Recognition of a Response Regulator Surface by a Small Helical Binder

The target is the response regulator PleD from a member of the Chloroflexota, in a sequence that may cover only one domain of the protein. Response regulators typically take up a phosphoryl group on a conserved aspartate as part of two-component signaling. The binder is a minibinder of 81 residues that meets the target through three helices. Every structure and every verdict on binding here is computed; none has been tested at the bench. Each variant is compared with the parent, the best design so far, and replaces it only if its predicted binding is improved.

Target sequence: MTPISDWRVLVIEDEADSMEVVKELFEHHQVSCWAVGTAEEALAMIAEVQPNLFVVDLALPGMDGWGFLKTIKDDPNTAHIPAVAVTAYHSANVARQAIDAGFRAYFPKPLDTMSFVRELSRMLG
Starting binder sequence: SSLKNKEIKLELEEKIEKLYDNEPLKTYYTALKNFLNEADPDDEEQFEEVLRDILEIAKSGEGKYGPEIDEIIEFLEEALN

The site on the target has two characters. One side is small and nonpolar: the helix residues Ala92, Ala95, Ala98 and Ile99, with His90 and Ser91 in the loop beside them. The other is rich in charge: Arg104 in a loop, and Arg118, Glu119 and Arg122 on a helix that also carries Met123. Between them runs a strand, Ala105 to Pro108. In the starting model, binder helix 1 brings Glu17 and Tyr20 to target Arg122. Helix 2 lies across the middle, with Lys26 and Thr27 toward the charged side and Phe35 against His90 and the alanines. Helix 3 adds Asp53, Ile57 and Ser60 near Ala92, Ala95 and Arg96.

The first variant carries Ala31Ser, and its predicted binding is sharply reduced. In the parent, Ala31 is in the middle of helix 2 and makes only slight contact with target Ala95, Ile99 and Tyr106. With serine, the model no longer settles on a reliable placement, so no new contacts can be read. Perhaps the added hydroxyl is poorly suited to a largely nonpolar spot.

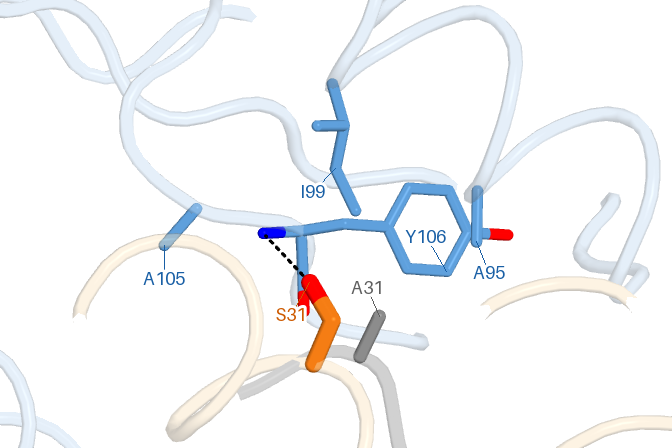
Ala31Ser beside target residues Ala95, Ile99, Ala105 and Tyr106, with the old side chain in gray, the new one in orange and the target's residues in blue. Only one of the repeated predictions is pictured each time, with dashes for its possible hydrogen bonds; the description keeps to bonds found in a majority of the models.

Thr27Ile, one turn earlier on helix 2, leaves computed binding essentially unchanged, so the parent stays. Thr27 touches target Ile99 and Arg104, and its side chain hydrogen-bonds to the backbone of Arg104. Isoleucine gives up that bond but reaches Ala105 and Tyr106 as well. The likely reading is that the added nonpolar contact roughly offsets the lost polar one.

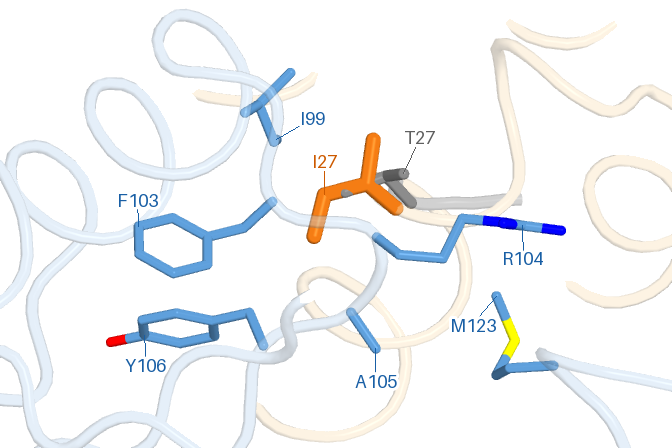
Thr27Ile among target residues Ile99, Phe103, Arg104, Ala105, Tyr106 and Met123.

With Tyr20Pro, computed binding goes down steeply. Tyr20 in helix 1 lies against target Arg122 and hydrogen-bonds to its backbone. The proline variant has no dependable pose. Proline commonly disrupts helices, which may matter here as much as the missing aromatic ring; this swap cannot separate the two.

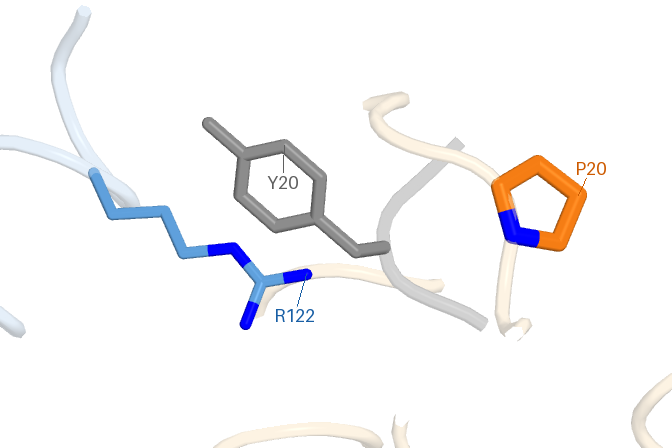
Tyr20Pro next to target Arg122.

Thr27Gly is disfavored by the calculation, by a clear margin though not an extreme one. Glycine has no side chain to cover target Ile99 and Arg104 or to make threonine's hydrogen bond, and the model finds no trustworthy arrangement. The loss of the side chain is a plausible cause.

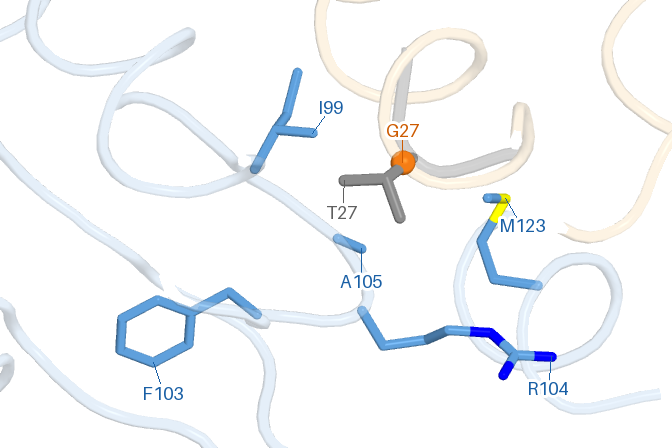
Thr27Gly near target residues Ile99, Phe103, Arg104, Ala105 and Met123.

At the same position, Thr27Phe brings a large drop in predicted binding. The parent's threonine is compact and sits close to Ile99 and Arg104 of the target. Phenylalanine is much bulkier, and the modelled interface becomes uncertain, which suggests that the space here is limited.

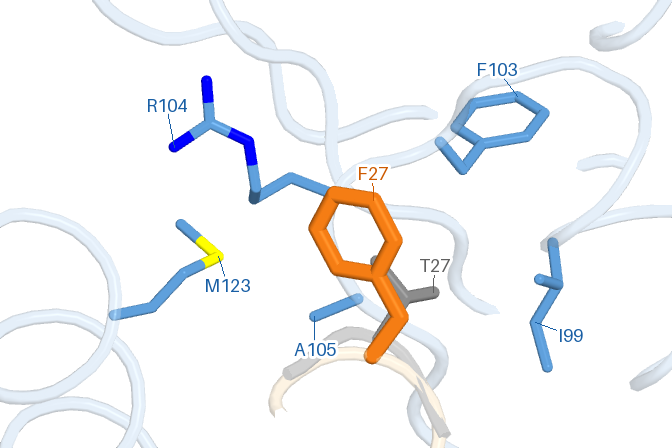
Thr27Phe near target residues Ile99, Phe103, Arg104, Ala105 and Met123.

Asp53Tyr, on helix 3, also has its predicted binding greatly reduced. Asp53 rests against target Ala92, a small residue. Tyrosine is far larger than aspartate, and the model cannot place the variant with confidence; a ring may simply be too big for this close approach.

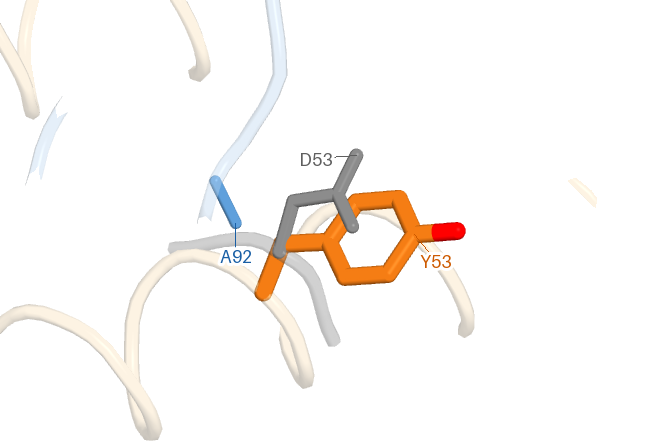
Asp53Tyr facing target Ala92.

Phe35Asn is strongly disfavored by the calculation. Phe35, near the end of helix 2, covers target His90, Ser91, Ala92 and Ala95. Asparagine is smaller and polar, and no firm pose emerges. The probable cost is the loss of a broad nonpolar surface over the alanines.

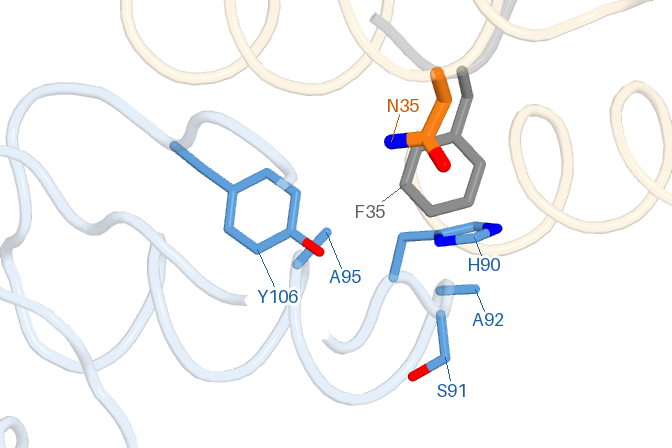
Phe35Asn with target residues His90, Ser91, Ala92, Ala95 and Tyr106.

Ala31Met returns to the middle of helix 2, and computed binding falls a long way. The parent's alanine only grazes Ala95, Ile99 and Tyr106 of the target. Methionine is nonpolar but much longer, and the model loses its certainty about the complex, perhaps because there is little room for the extra length.

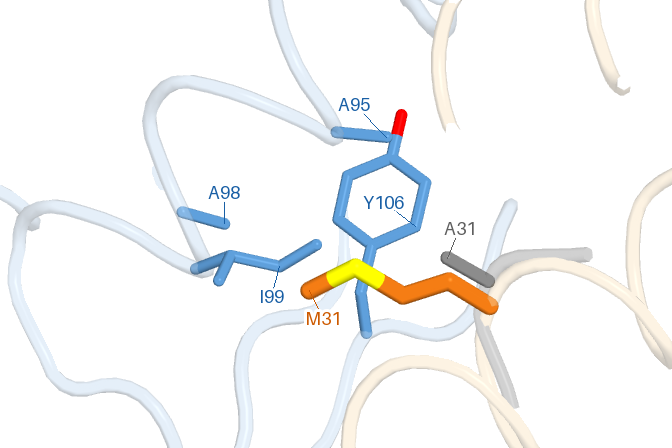
Ala31Met with target residues Ala95, Ala98, Ile99 and Tyr106.

For Ser60Thr, on helix 3, predicted binding is about the same. Ser60 lies against target Arg96, and threonine does too. The two side chains are alike in polarity and close in size, which fits the flat result. Elsewhere in this model, the binder's Lys26 comes near target Arg104, a pairing of like charges.

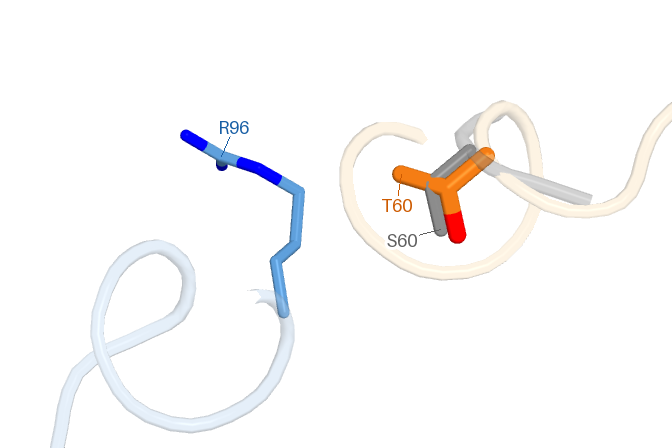
Ser60Thr beside target Arg96.

Ile57Arg causes a severe fall in computed binding. Ile57, on helix 3, packs against target Ala92 and Ala95. Arginine puts a long, positively charged side chain where a nonpolar one had been, and the pose becomes unreliable. Charge is probably unwelcome against these alanines.

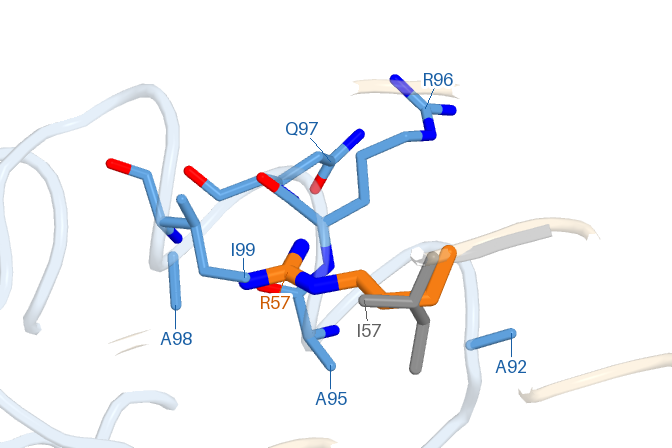
Ile57Arg, laid onto the earlier design's pose, with target residues Ala92, Ala95, Arg96, Gln97, Ala98 and Ile99.

Phe35Ile, which keeps a nonpolar side chain at position 35, still sees its predicted binding sharply reduced. The contacts of Phe35 with His90, Ser91, Ala92 and Ala95 have no dependable counterpart in the variant. This hints that greasiness alone is not enough here and that the flat breadth of an aromatic ring counts.

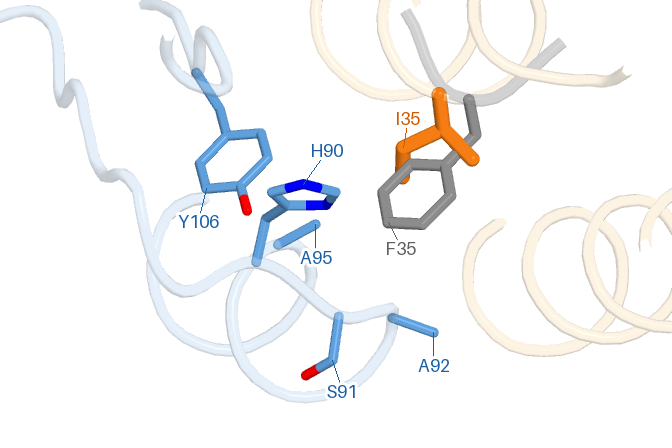
Phe35Ile with target residues His90, Ser91, Ala92, Ala95 and Tyr106.

Ile57Met is likewise strongly disfavored by the calculation. Methionine is nonpolar and similar in size to isoleucine, yet the model no longer holds a clear position against target Ala92 and Ala95. The contacts do not explain so large an effect; a preference for the branched shape is possible but unproven.

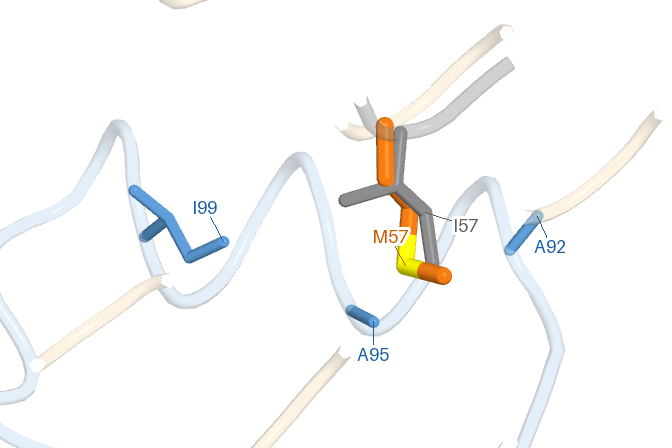
Ile57Met with target residues Ala92, Ala95 and Ile99.

With Lys26Tyr, predicted binding is greatly improved, and this variant becomes the new parent. Lys26, early in helix 2, touches only target Met123. Tyr26 lies against Ala105, Arg122 and Met123, and its side chain hydrogen-bonds to Glu119, at both the side chain and the backbone. Nearby, the binder's Tyr29 gains contact and a hydrogen bond with Glu119, while Tyr20 loses its bond to the backbone of Arg122. A likely reason is that an uncharged aromatic ring with a hydroxyl suits this arginine-rich patch better than another positive charge.

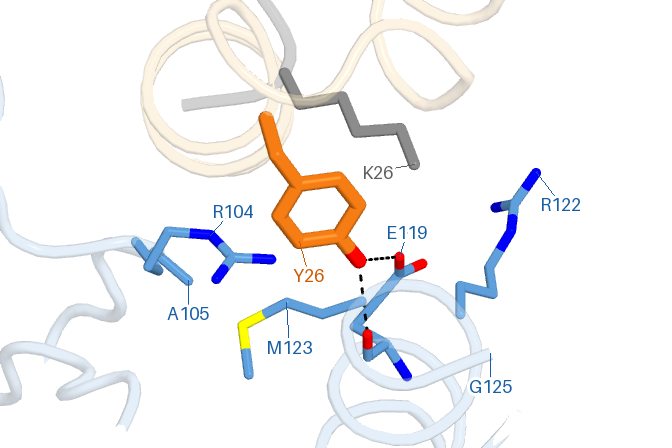
Lys26Tyr with target residues Arg104, Ala105, Glu119, Arg122, Met123 and Gly125.

Thr27Ile is now made again, this time beside Tyr26. Computed binding goes up, by a plain step, and the variant is the parent from here on. Thr27 had side-chain hydrogen bonds to the backbone of target Phe103 and Arg104. Ile27 gives these up, keeps the backbone-to-backbone bond with Arg104, and spreads over Ala98, Ile99, Phe103, Arg104, Ala105 and Tyr106. A nonpolar side chain seems to suit this spot, but the same swap made little difference beside Lys26, so its value appears to depend on its surroundings.

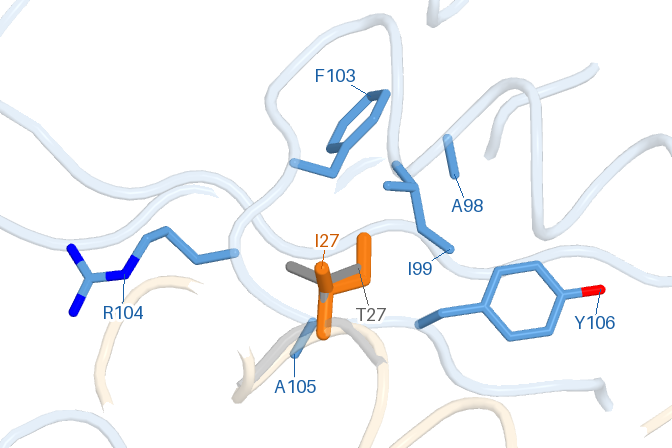
Thr27Ile with target residues Ala98, Ile99, Phe103, Arg104, Ala105 and Tyr106.

Ile27Ala leaves predicted binding unchanged, or nearly so. Alanine touches only Ile99 and Arg104 of the target, though the backbone bond to Arg104 remains. Since the smaller side chain fares about as well, isoleucine's wider contact may matter less than having something nonpolar and not too large. The parent keeps Ile27.

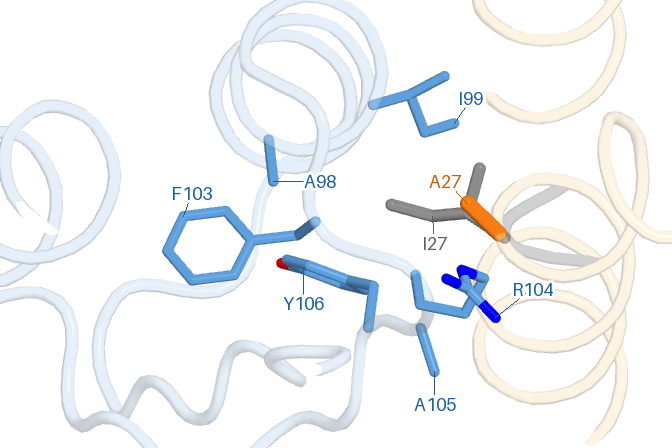
Ile27Ala with target residues Ala98, Ile99, Phe103, Arg104, Ala105 and Tyr106.

Ala31Val makes no real difference to computed binding. Ala31 touches target Tyr106 in this parent; valine adds Ala95 and Ile99. At the same time the binder's Ile27 loses Ala98 and Ile57 loses Ala95, so the gains and losses plausibly cancel.

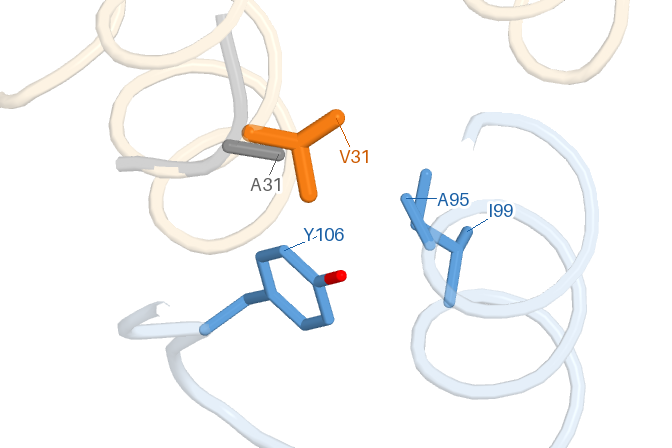
Ala31Val with target residues Ala95, Ile99 and Tyr106.

Phe35Ile, repeated in the present parent, is heavily disfavored by the calculation. Phe35 covers His90, Ser91 and Ala92 of the target, while isoleucine keeps only His90. The binder's Glu38 also loses its hydrogen bond to His90, and Ile27 and Ile57 each lose an alanine contact. The smaller, non-aromatic side chain probably covers too little of this end of the site.

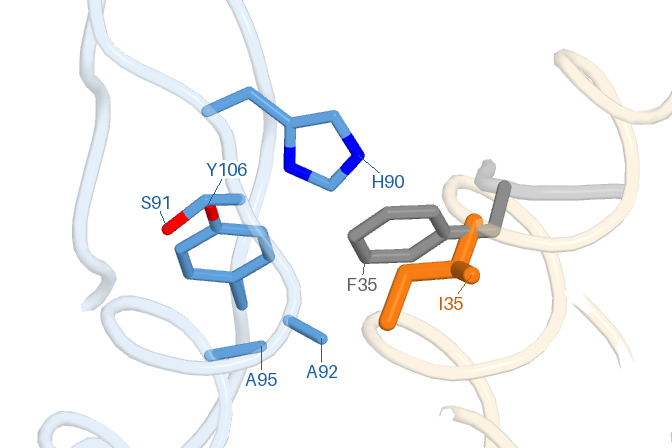
Phe35Ile with target residues His90, Ser91, Ala92, Ala95 and Tyr106.

Glu17Gln, on helix 1, has its predicted binding reduced, plainly but not drastically. Glu17 forms a salt bridge with target Arg122; glutamine, similar in size but uncharged, makes no lasting contact. Some contacts of the binder's Glu23 and Ile27 around Arg104 and Ala98 go as well. The lost negative charge is the likeliest cause.

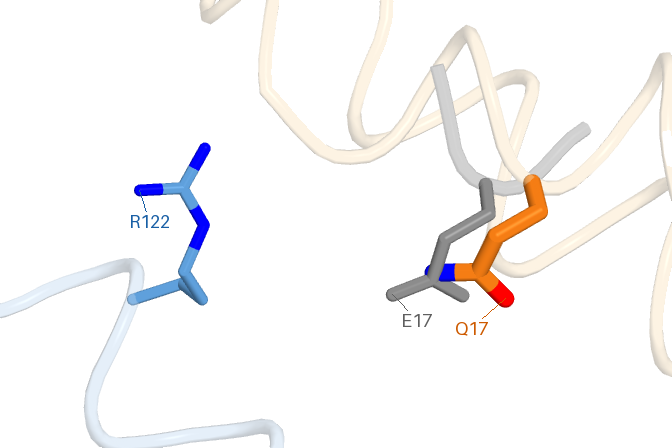
Glu17Gln beside target Arg122.

The best design overall is therefore the starting binder with Lys26Tyr/Thr27Ile, and its predicted binding is far better than that of the start.

Final binder sequence: SSLKNKEIKLELEEKIEKLYDNEPLYIYYTALKNFLNEADPDDEEQFEEVLRDILEIAKSGEGKYGPEIDEIIEFLEEALN

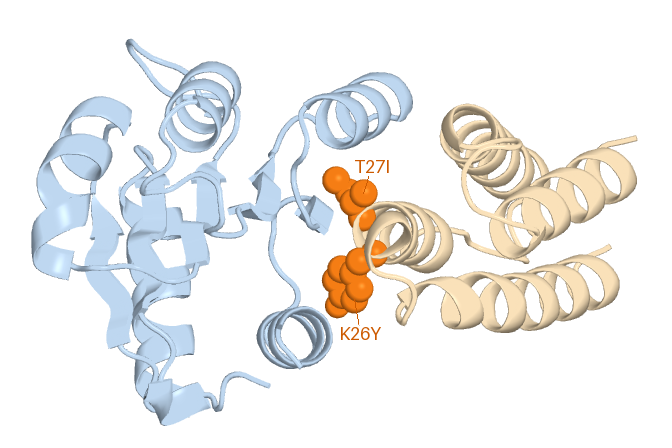
The whole final complex, with the target in pale blue, the binder in pale orange and the side chains that differ from the start as orange spheres.

Taken together, the predictions favor a binder that treats the two sides of this site differently. Toward target Glu119, Arg122 and Met123, they favor a tyrosine at position 26, which offers both a ring and a hydroxyl, and a negative charge at position 17 to pair with Arg122. Tyr20 also lies against Arg122, but only proline was tried there, so the lesson is to avoid proline rather than that the ring is essential. Over Ile99 and Arg104, position 27 does best with a modest nonpolar side chain: isoleucine and alanine are about equal beside Tyr26, while glycine and phenylalanine both did poorly beside Lys26.

On the nonpolar side, position 35 calls for phenylalanine, since isoleucine failed in both parents and asparagine in the one where it was tried. Position 57 favors isoleucine over arginine or methionine, though the reason for methionine's failure is unclear. Position 31 is best kept small: alanine and valine are equivalent in the later parent, whereas serine and methionine were costly in the earlier one. At position 53 a bulky tyrosine is best avoided near Ala92, and position 60 accepts serine or threonine alike. In general, the predictions speak against extra positive charge near the target's arginines, and against polar or oversized side chains where the binder meets its alanines.